# A minibinder against an aldo/keto reductase

The binder covered a largely hydrophobic surface of an aldo/keto reductase from Campylobacterales, where helices and loops present a phenylalanine and several isoleucines beside an arginine. All structures and outcomes here were computed, so changes in binding are predictions rather than measurements.

Target sequence: MWCVESVSKLYKEGRIKAIGVSNFYADKLVDFCLNNTIKPAINQVECHPLYARFESQKIAKEYSVILQSWASFGKGSSDVLNNPILVQIAKTHHKSVTQVILRWLIQRGVVVIPKTTHKQRMIENIAVFDFALNEAEMSKIAQLDRGKSLFIDLNDPKSVQSMRNEFQDEDFL

Starting binder, 69 residues in three helices: SFLSPQDALAMVMMLDIDDDDTLDDIREKIEDLFELYAEEYIPEDERPEFFAEMAEIEEELRLFLFFQR

Predicted structure:
Amino acid sequence: MWCVESVSKLYKEGRIKAIGVSNFYADKLVDFCLNNTIKPAINQVECHPLYARFESQKIAKEYSVILQSWASFGKGSSDVLNNPILVQIAKTHHKSVTQVILRWLIQRGVVVIPKTTHKQRMIENIAVFDFALNEAEMSKIAQLDRGKSLFIDLNDPKSVQSMRNEFQDEDFL
Amino acid sequence: SFLSPQDALAMVMMLDIDDDDTLDDIREKIEDLFELYAEEYIPEDERPEFFAEMAEIEEELRLFLFFQR
Repeated sequence: MWCVESVSKLYKEGRIKAIGVSNFYADKLVDFCLNNTIKPAINQVECHPLYARFESQKIAKEYSVILQSWASFGKGSSDVLNNPILVQIAKTHHKSVTQVILRWLIQRGVVVIPKTTHKQRMIENIAVFDFALNEAEMSKIAQLDRGKSLFIDLNDPKSVQSMRNEFQDEDFL
Repeated sequence: SFLSPQDALAMVMMLDIDDDDTLDDIREKIEDLFELYAEEYIPEDERPEFFAEMAEIEEELRLFLFFQR
């Protein structure tokens, strides 16, 4: 039988996912945590070098919530994958741009799930634990942040309506 | 050490855990992943020490993945 202390420790560290919450912004995350009996352990958000989510991460940490990145590589956006800063850092470490992005997210404590069923792709994804980015490199990547989504313009009514149609009320995920 | 607890957690979070995976299924996925990492990145003569270090945190990793799926 699990002891209460072990479950509480895992929950506090964001290691237990009672309810997966997706695409919550900082204000919605606070409202969700205040209004629910079970705090989310992981908040799934768009997170990559051009939309780094530093404010969202700060808020999440106050509630013992870990961010999980989706679109970690910008869904193949050339602005991400061909970014000169990322390319140069990747060259310095003899790694790919995607491996640099994964390592950057991991060092920030952001969960990455670059899902694959292909063994070769998994080998590439785990090739991010044999090197580390220094403070200057971490800061250079952080400076790429544009502070807005590459995919969803929340100031565009068409984008908001498309998002509503895709996510039913039951789909708070 | 070979992997910090934070890096080990980040690595196993890359696994594809199905909703119907048992705790035993998850253990096998973790162990297969650590074997794959060791084959690629741990010198053969250091692998026993690597696996011993990973075994110390495997139960916490397994329980975390079970509840995070």

At the start, the binder's first helix lay against the target's Ile106, Val111, Pro114 and Phe129, and formed a salt bridge with Arg103. Its second helix covered the target's Met122, Ile123, Ile126 and Ala127, while its third touched Ile42. Each trial swapped binder residues in the best design so far and was ranked against it.

Trial 1. Leu3Met left the ranking about the same. In the binder's opening loop, methionine packed against the target's Phe129 as leucine had, although the pose shifted. Either hydrophobic chain seemed adequate beside this ring, and the starting design was retained.

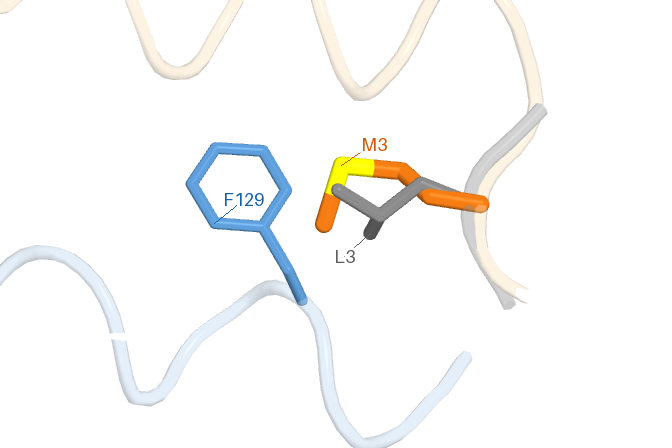
Leu3Met beside the target's Phe129, with the old side chain gray, the new one orange and target residues blue. Throughout, dashed lines are the polar contacts of just the one model drawn; the text counts only contacts that most of the models share.

Trial 2. Met11Thr ranked far lower. Methionine had reached from the first helix to the target's Phe129, but with threonine no reliable complex was predicted. A short, polar, β-branched residue probably could not fill the same space, and it also suits a helix less well.

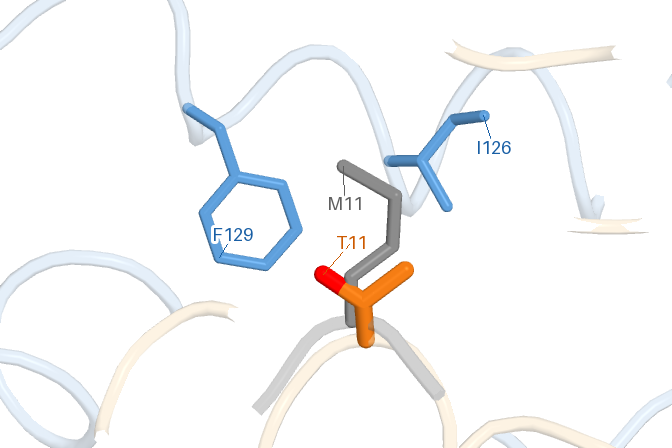
Met11Thr near the target's Ile126 and Phe129.

Trial 3. Together, Gln6Leu, Met14Thr and Arg69His ranked far lower, leaving the binder's placement uncertain. In the first helix, Gln6 had hydrogen-bonded to the backbone of the target's Ile106, and Met14 had packed against Pro114, Asn125 and Phe129. The binder's terminal Arg69 had no steady contact. Shortening Met14 was a plausible cause, but no swap was tested separately.

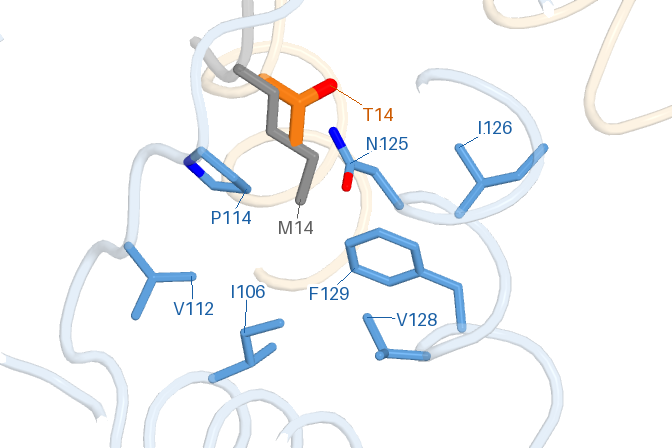
Met14Thr among target residues including Pro114, Asn125 and Phe129.

Trial 4. Glu40Asn, Glu60Pro and Leu61Arg made little difference to the ranking and were not kept. In the second helix, asparagine preserved glutamate's contact with the target's Ile123. Binder positions 60 and 61, in the third helix, had no steady target contact before or after, which may explain why even a helix-disrupting proline was tolerated.

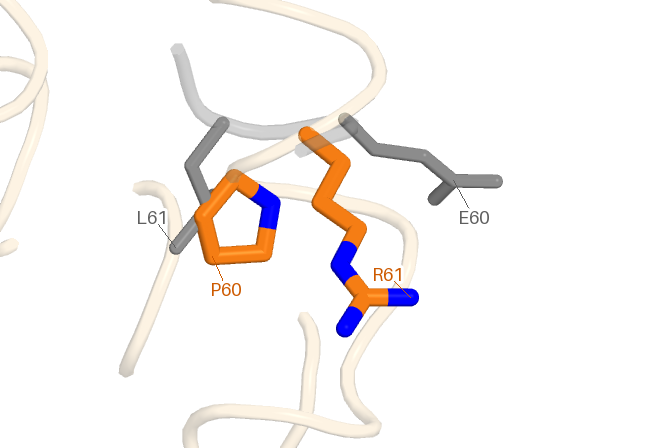
Glu60Pro and Leu61Arg, with the old binder laid onto the new pose and no target residue close enough to draw.

Trial 5. The design with Leu33Lys, Leu63Val and Phe64Met ranked lower. Leu33, in the second helix, had packed against the target's Met122 and Ile126; lysine kept only Ile126. The pose shifted, bringing the binder's previously unengaged positions 63 and 64 against the target's Val4, Val7, Ser8 and Tyr11, while binder Leu3 and Tyr37 lost Phe129. The new contacts apparently did not compensate for poorer packing on the main patch.

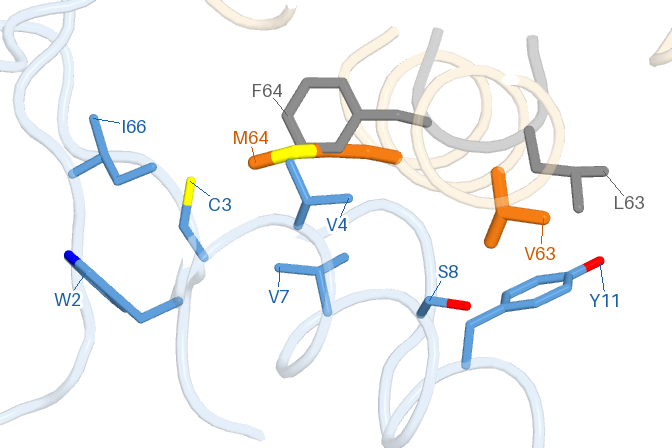
Phe64Met and Leu63Val near the target's Val4, Val7, Ser8 and Tyr11.

Trial 6. Met11Phe ranked far lower. The ring kept methionine's contact with the target's Phe129 and added Ile126, but the binder shifted, and its Leu33, Tyr37 and Glu40 lost contacts with Ile126, Phe129 and Ile123, respectively. A rigid ring may have crowded the second helix. With threonine also disfavored, this site seemed to need methionine's combination of length and flexibility.

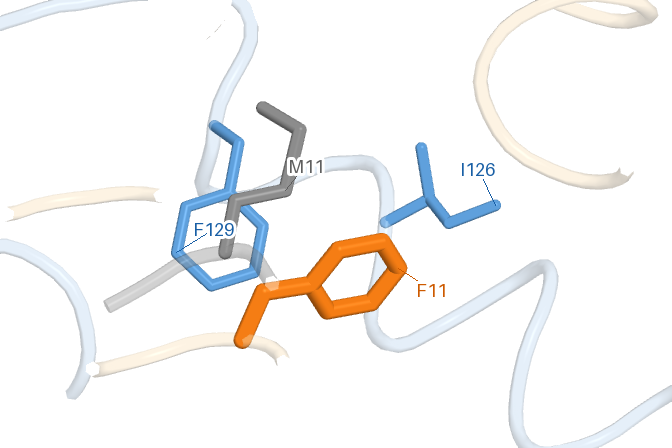
Met11Phe against the target's Ile126 and Phe129.

Trial 7. Tyr41Phe ranked higher and became the best design so far. Tyrosine, in the second helix, had packed against the target's Ala127; phenylalanine kept that contact and also reached Ile126. Removing the hydroxyl probably let the ring settle against these nonpolar side chains without the cost of burying a polar group.

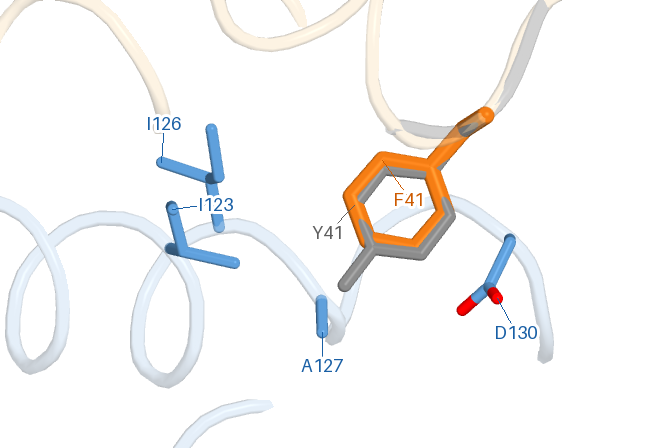
Tyr41Phe near the target's Ile123, Ile126, Ala127 and Asp130, with the old binder laid onto the new pose.

Trial 8. Leu3Met, Glu40Asn and Phe66Tyr raised the ranking, and all three were carried forward with Phe41. Binder positions 3 and 40 still touched the target's Phe129 and Ile123, while position 66, in the third helix, still had no steady contact. In the shifted pose, binder Tyr37 gained a hydrogen bond to the backbone of target Phe129, and binder Phe67 met target Leu34. The first two swaps had appeared in earlier trials without benefit, but in a different background, so the gain could not be assigned to Phe66Tyr.

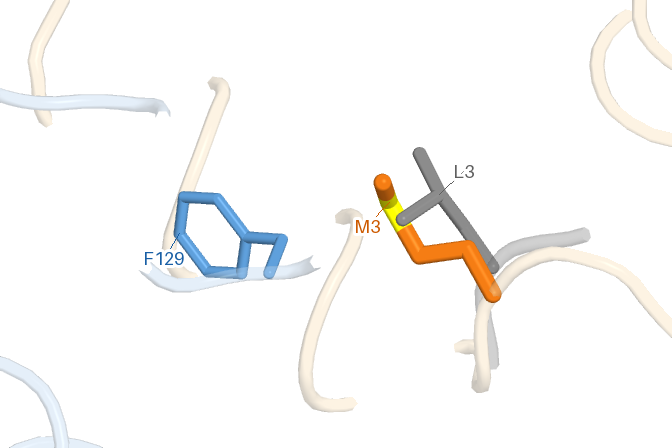
Leu3Met beside the target's Phe129.

Trial 9. Phe67Leu ranked about level and was set aside. Phe67, in the third helix, had packed against the target's Leu34 and made a backbone hydrogen bond with Lys39; leucine touched Cys33 instead. Binder Tyr37 also lost its hydrogen bond, suggesting that neither bond was essential.

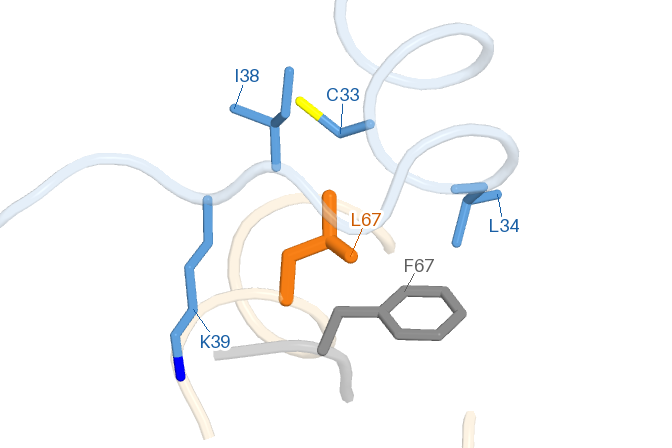
Phe67Leu near the target's Cys33, Leu34 and Lys39.

Trial 10. With Gln6Arg, Phe64Ile and Phe67Leu, the ranking again held steady, and the best design so far stood. Binder Gln6 had by now only grazed the target, whereas arginine hydrogen-bonded to the backbone of target Gln107. Ile64 gave up phenylalanine's packing against the target's Leu29, Val30 and Pro40, while Leu67 kept Leu34. Either gain and loss balanced, or these contacts mattered little.

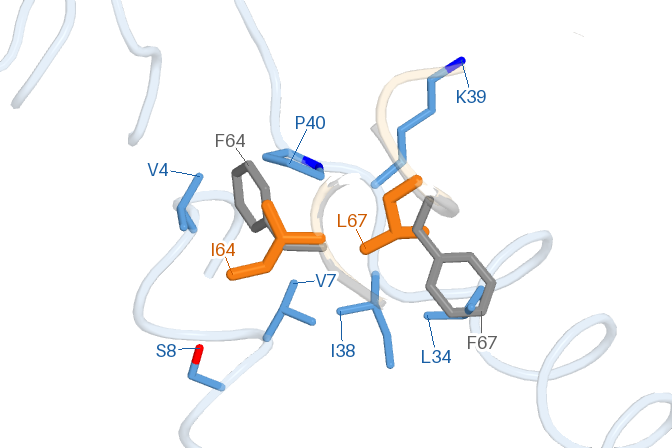
Phe67Leu and Phe64Ile near the target's Leu34, Lys39 and Pro40, with the old binder laid onto the new pose.

Trial 11. Pro48Asp had no clear effect on rank and was not adopted. Neither residue at this third-helix position made steady contact with the target. The binder's Tyr37 hydrogen bond and its Phe67 contact with target Leu34 disappeared, again at no evident cost.

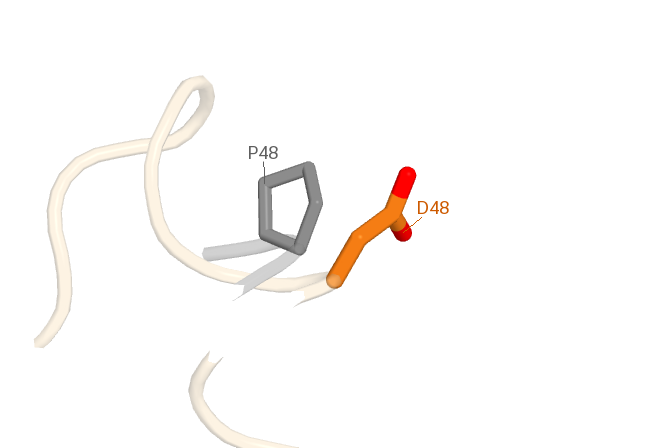
Pro48Asp, with no target residue close enough to draw.

Trial 12. Met13Leu, Leu36Lys and Leu63Phe lowered the ranking. Binder position 13, in the first helix, kept its contact with the target's Val111. Leu36, in the second, had packed against the target's Lys119, Met122, Ile123 and Ile126, but lysine retained only Ile123. Position 63 left the target's Val30 and Leu34 and only brushed Val7. A charge on the hydrophobic patch, close to a target lysine, was a likely liability, although its effect was not isolated.

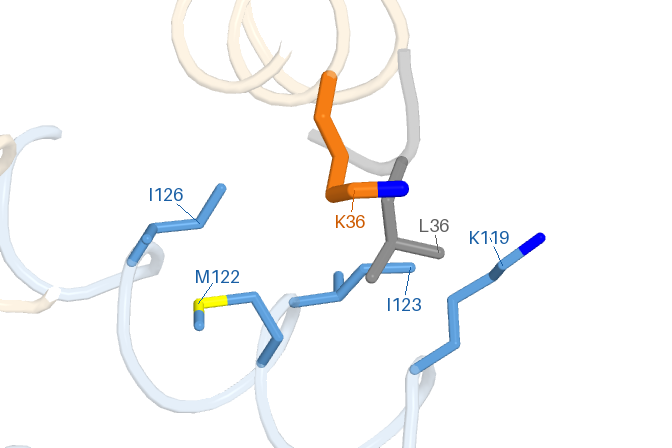
Leu36Lys near the target's Lys119, Met122, Ile123 and Ile126.

Trial 13. The combination of Asp7Asn, Leu9Ile and Phe67Leu ranked lower. In the first helix, Asp7's salt bridge with the target's Arg103 became a neutral hydrogen bond, while packing against Phe129 remained. Binder position 9 still lacked a steady contact, and Leu67 only grazed target Lys39. Since Phe67Leu alone had been tolerated, the lost charge pairing was a reasonable suspect, though Leu9Ile could have contributed.

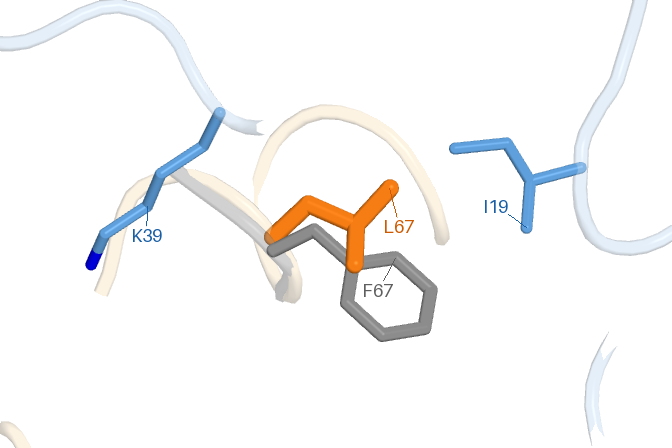
Phe67Leu near the target's Ile19 and Lys39, with the old binder laid onto the new pose.

Trial 14. Leu9Phe ranked about the same and was dropped. Where leucine had made no steady contact, the larger ring reached from the first helix to the target's Val4, Ile66 and Val111. The pose shifted and binder Phe67 left target Leu34, so rearrangement may have offset the added packing.

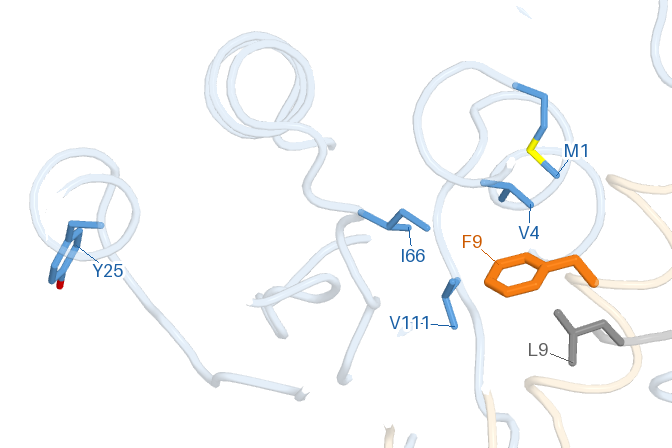
Leu9Phe among target residues including Val4, Ile66 and Val111.

Trial 15. Glu60Arg scarcely moved the ranking and was not kept. In the best design so far, glutamate lay against the target's Asp27 and Val30; arginine instead packed against Leu34 and hydrogen-bonded to Asn35 in a shifted pose. Tolerance of either charge suggested that this third-helix position was not selective.

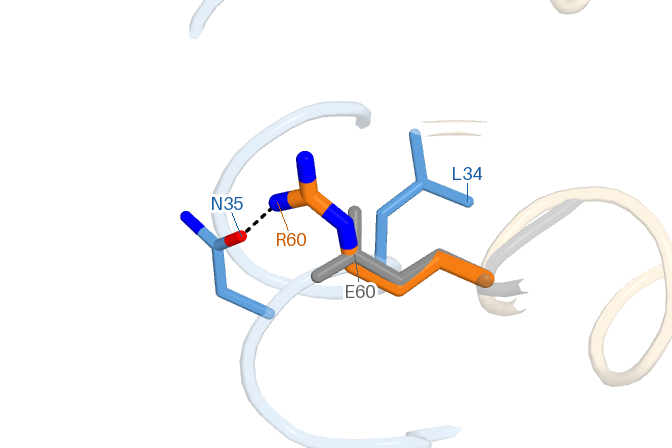
Glu60Arg beside the target's Leu34 and Asn35, with the old binder laid onto the new pose.

Trial 16. Arg27Met ranked far lower. Neither side chain at this second-helix position steadily touched the target, so direct contacts did not explain the drop. The pose nevertheless shifted: binder Met3 lost target Phe129 and binder Ala10 lost target Ile106, while the first helix gained contacts with the target's Leu29, Phe32 and Cys33. Arginine may have helped organize the binder's own acid-rich fold.

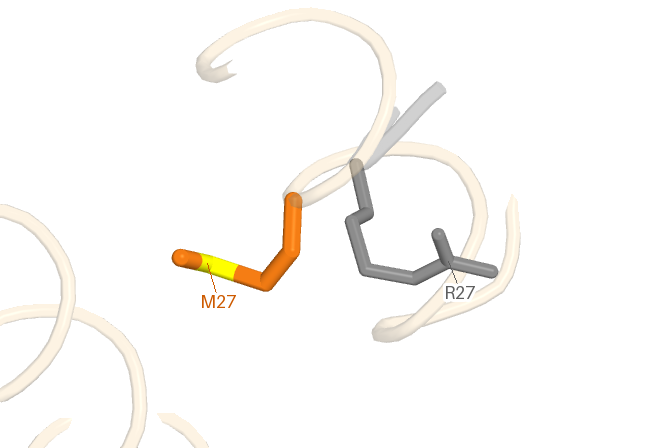
Arg27Met, with no target residue close enough to draw.

Trial 17. Gln6Arg on its own left the rank essentially unchanged and was not retained. Glutamine had only skimmed the target's Ile106, Gln107 and Gly109, and arginine likewise skimmed Ser22, Gln107 and Gly109. The hydrogen bond from trial 10 did not recur, consistent with a loosely engaged edge position.

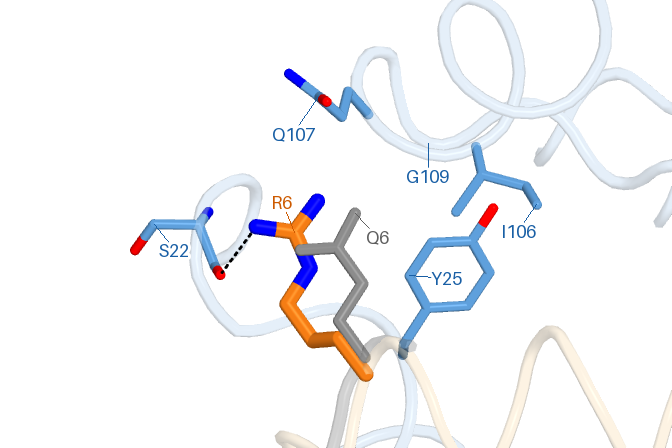
Gln6Arg near target residues including Ser22, Gln107 and Gly109.

The best design overall came from trial 8 and carried Leu3Met, Glu40Asn, Tyr41Phe and Phe66Tyr. It ranked far higher than the starting binder, and its interface was predicted with confidence.

Final binder: SFMSPQDALAMVMMLDIDDDDTLDDIREKIEDLFELYAENFIPEDERPEFFAEMAEIEEELRLFLYFQR

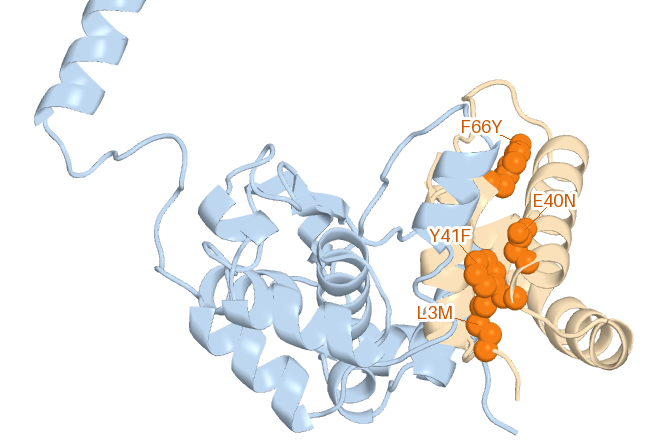
The final complex, with the target pale blue, the binder pale orange and side chains that differ from the start as orange spheres.

The predictions favored close hydrophobic packing around the target's Ile126 and Phe129, supplied by the binder's first two helices. Single swaps gave the clearest evidence, supporting flexible methionine at binder position 11 and phenylalanine over tyrosine at 41. Combined swaps suggested, less firmly, keeping the binder's Met14, Leu33 and Leu36, along with the acidic Asp7 opposite the target's Arg103. The binder's Met3, Ala10 and Tyr37 completed the cover of target Phe129, while its positions 6, 9, 60 and 67 accepted alternatives.

The predictions argued against a short polar residue or a bulky ring at binder position 11, and probably against lysine at 33 or 36. They also favored preserving the binder's Arg27 despite its lack of steady target contact, and gave no reward for extra peripheral contacts that came at the expense of the central packing.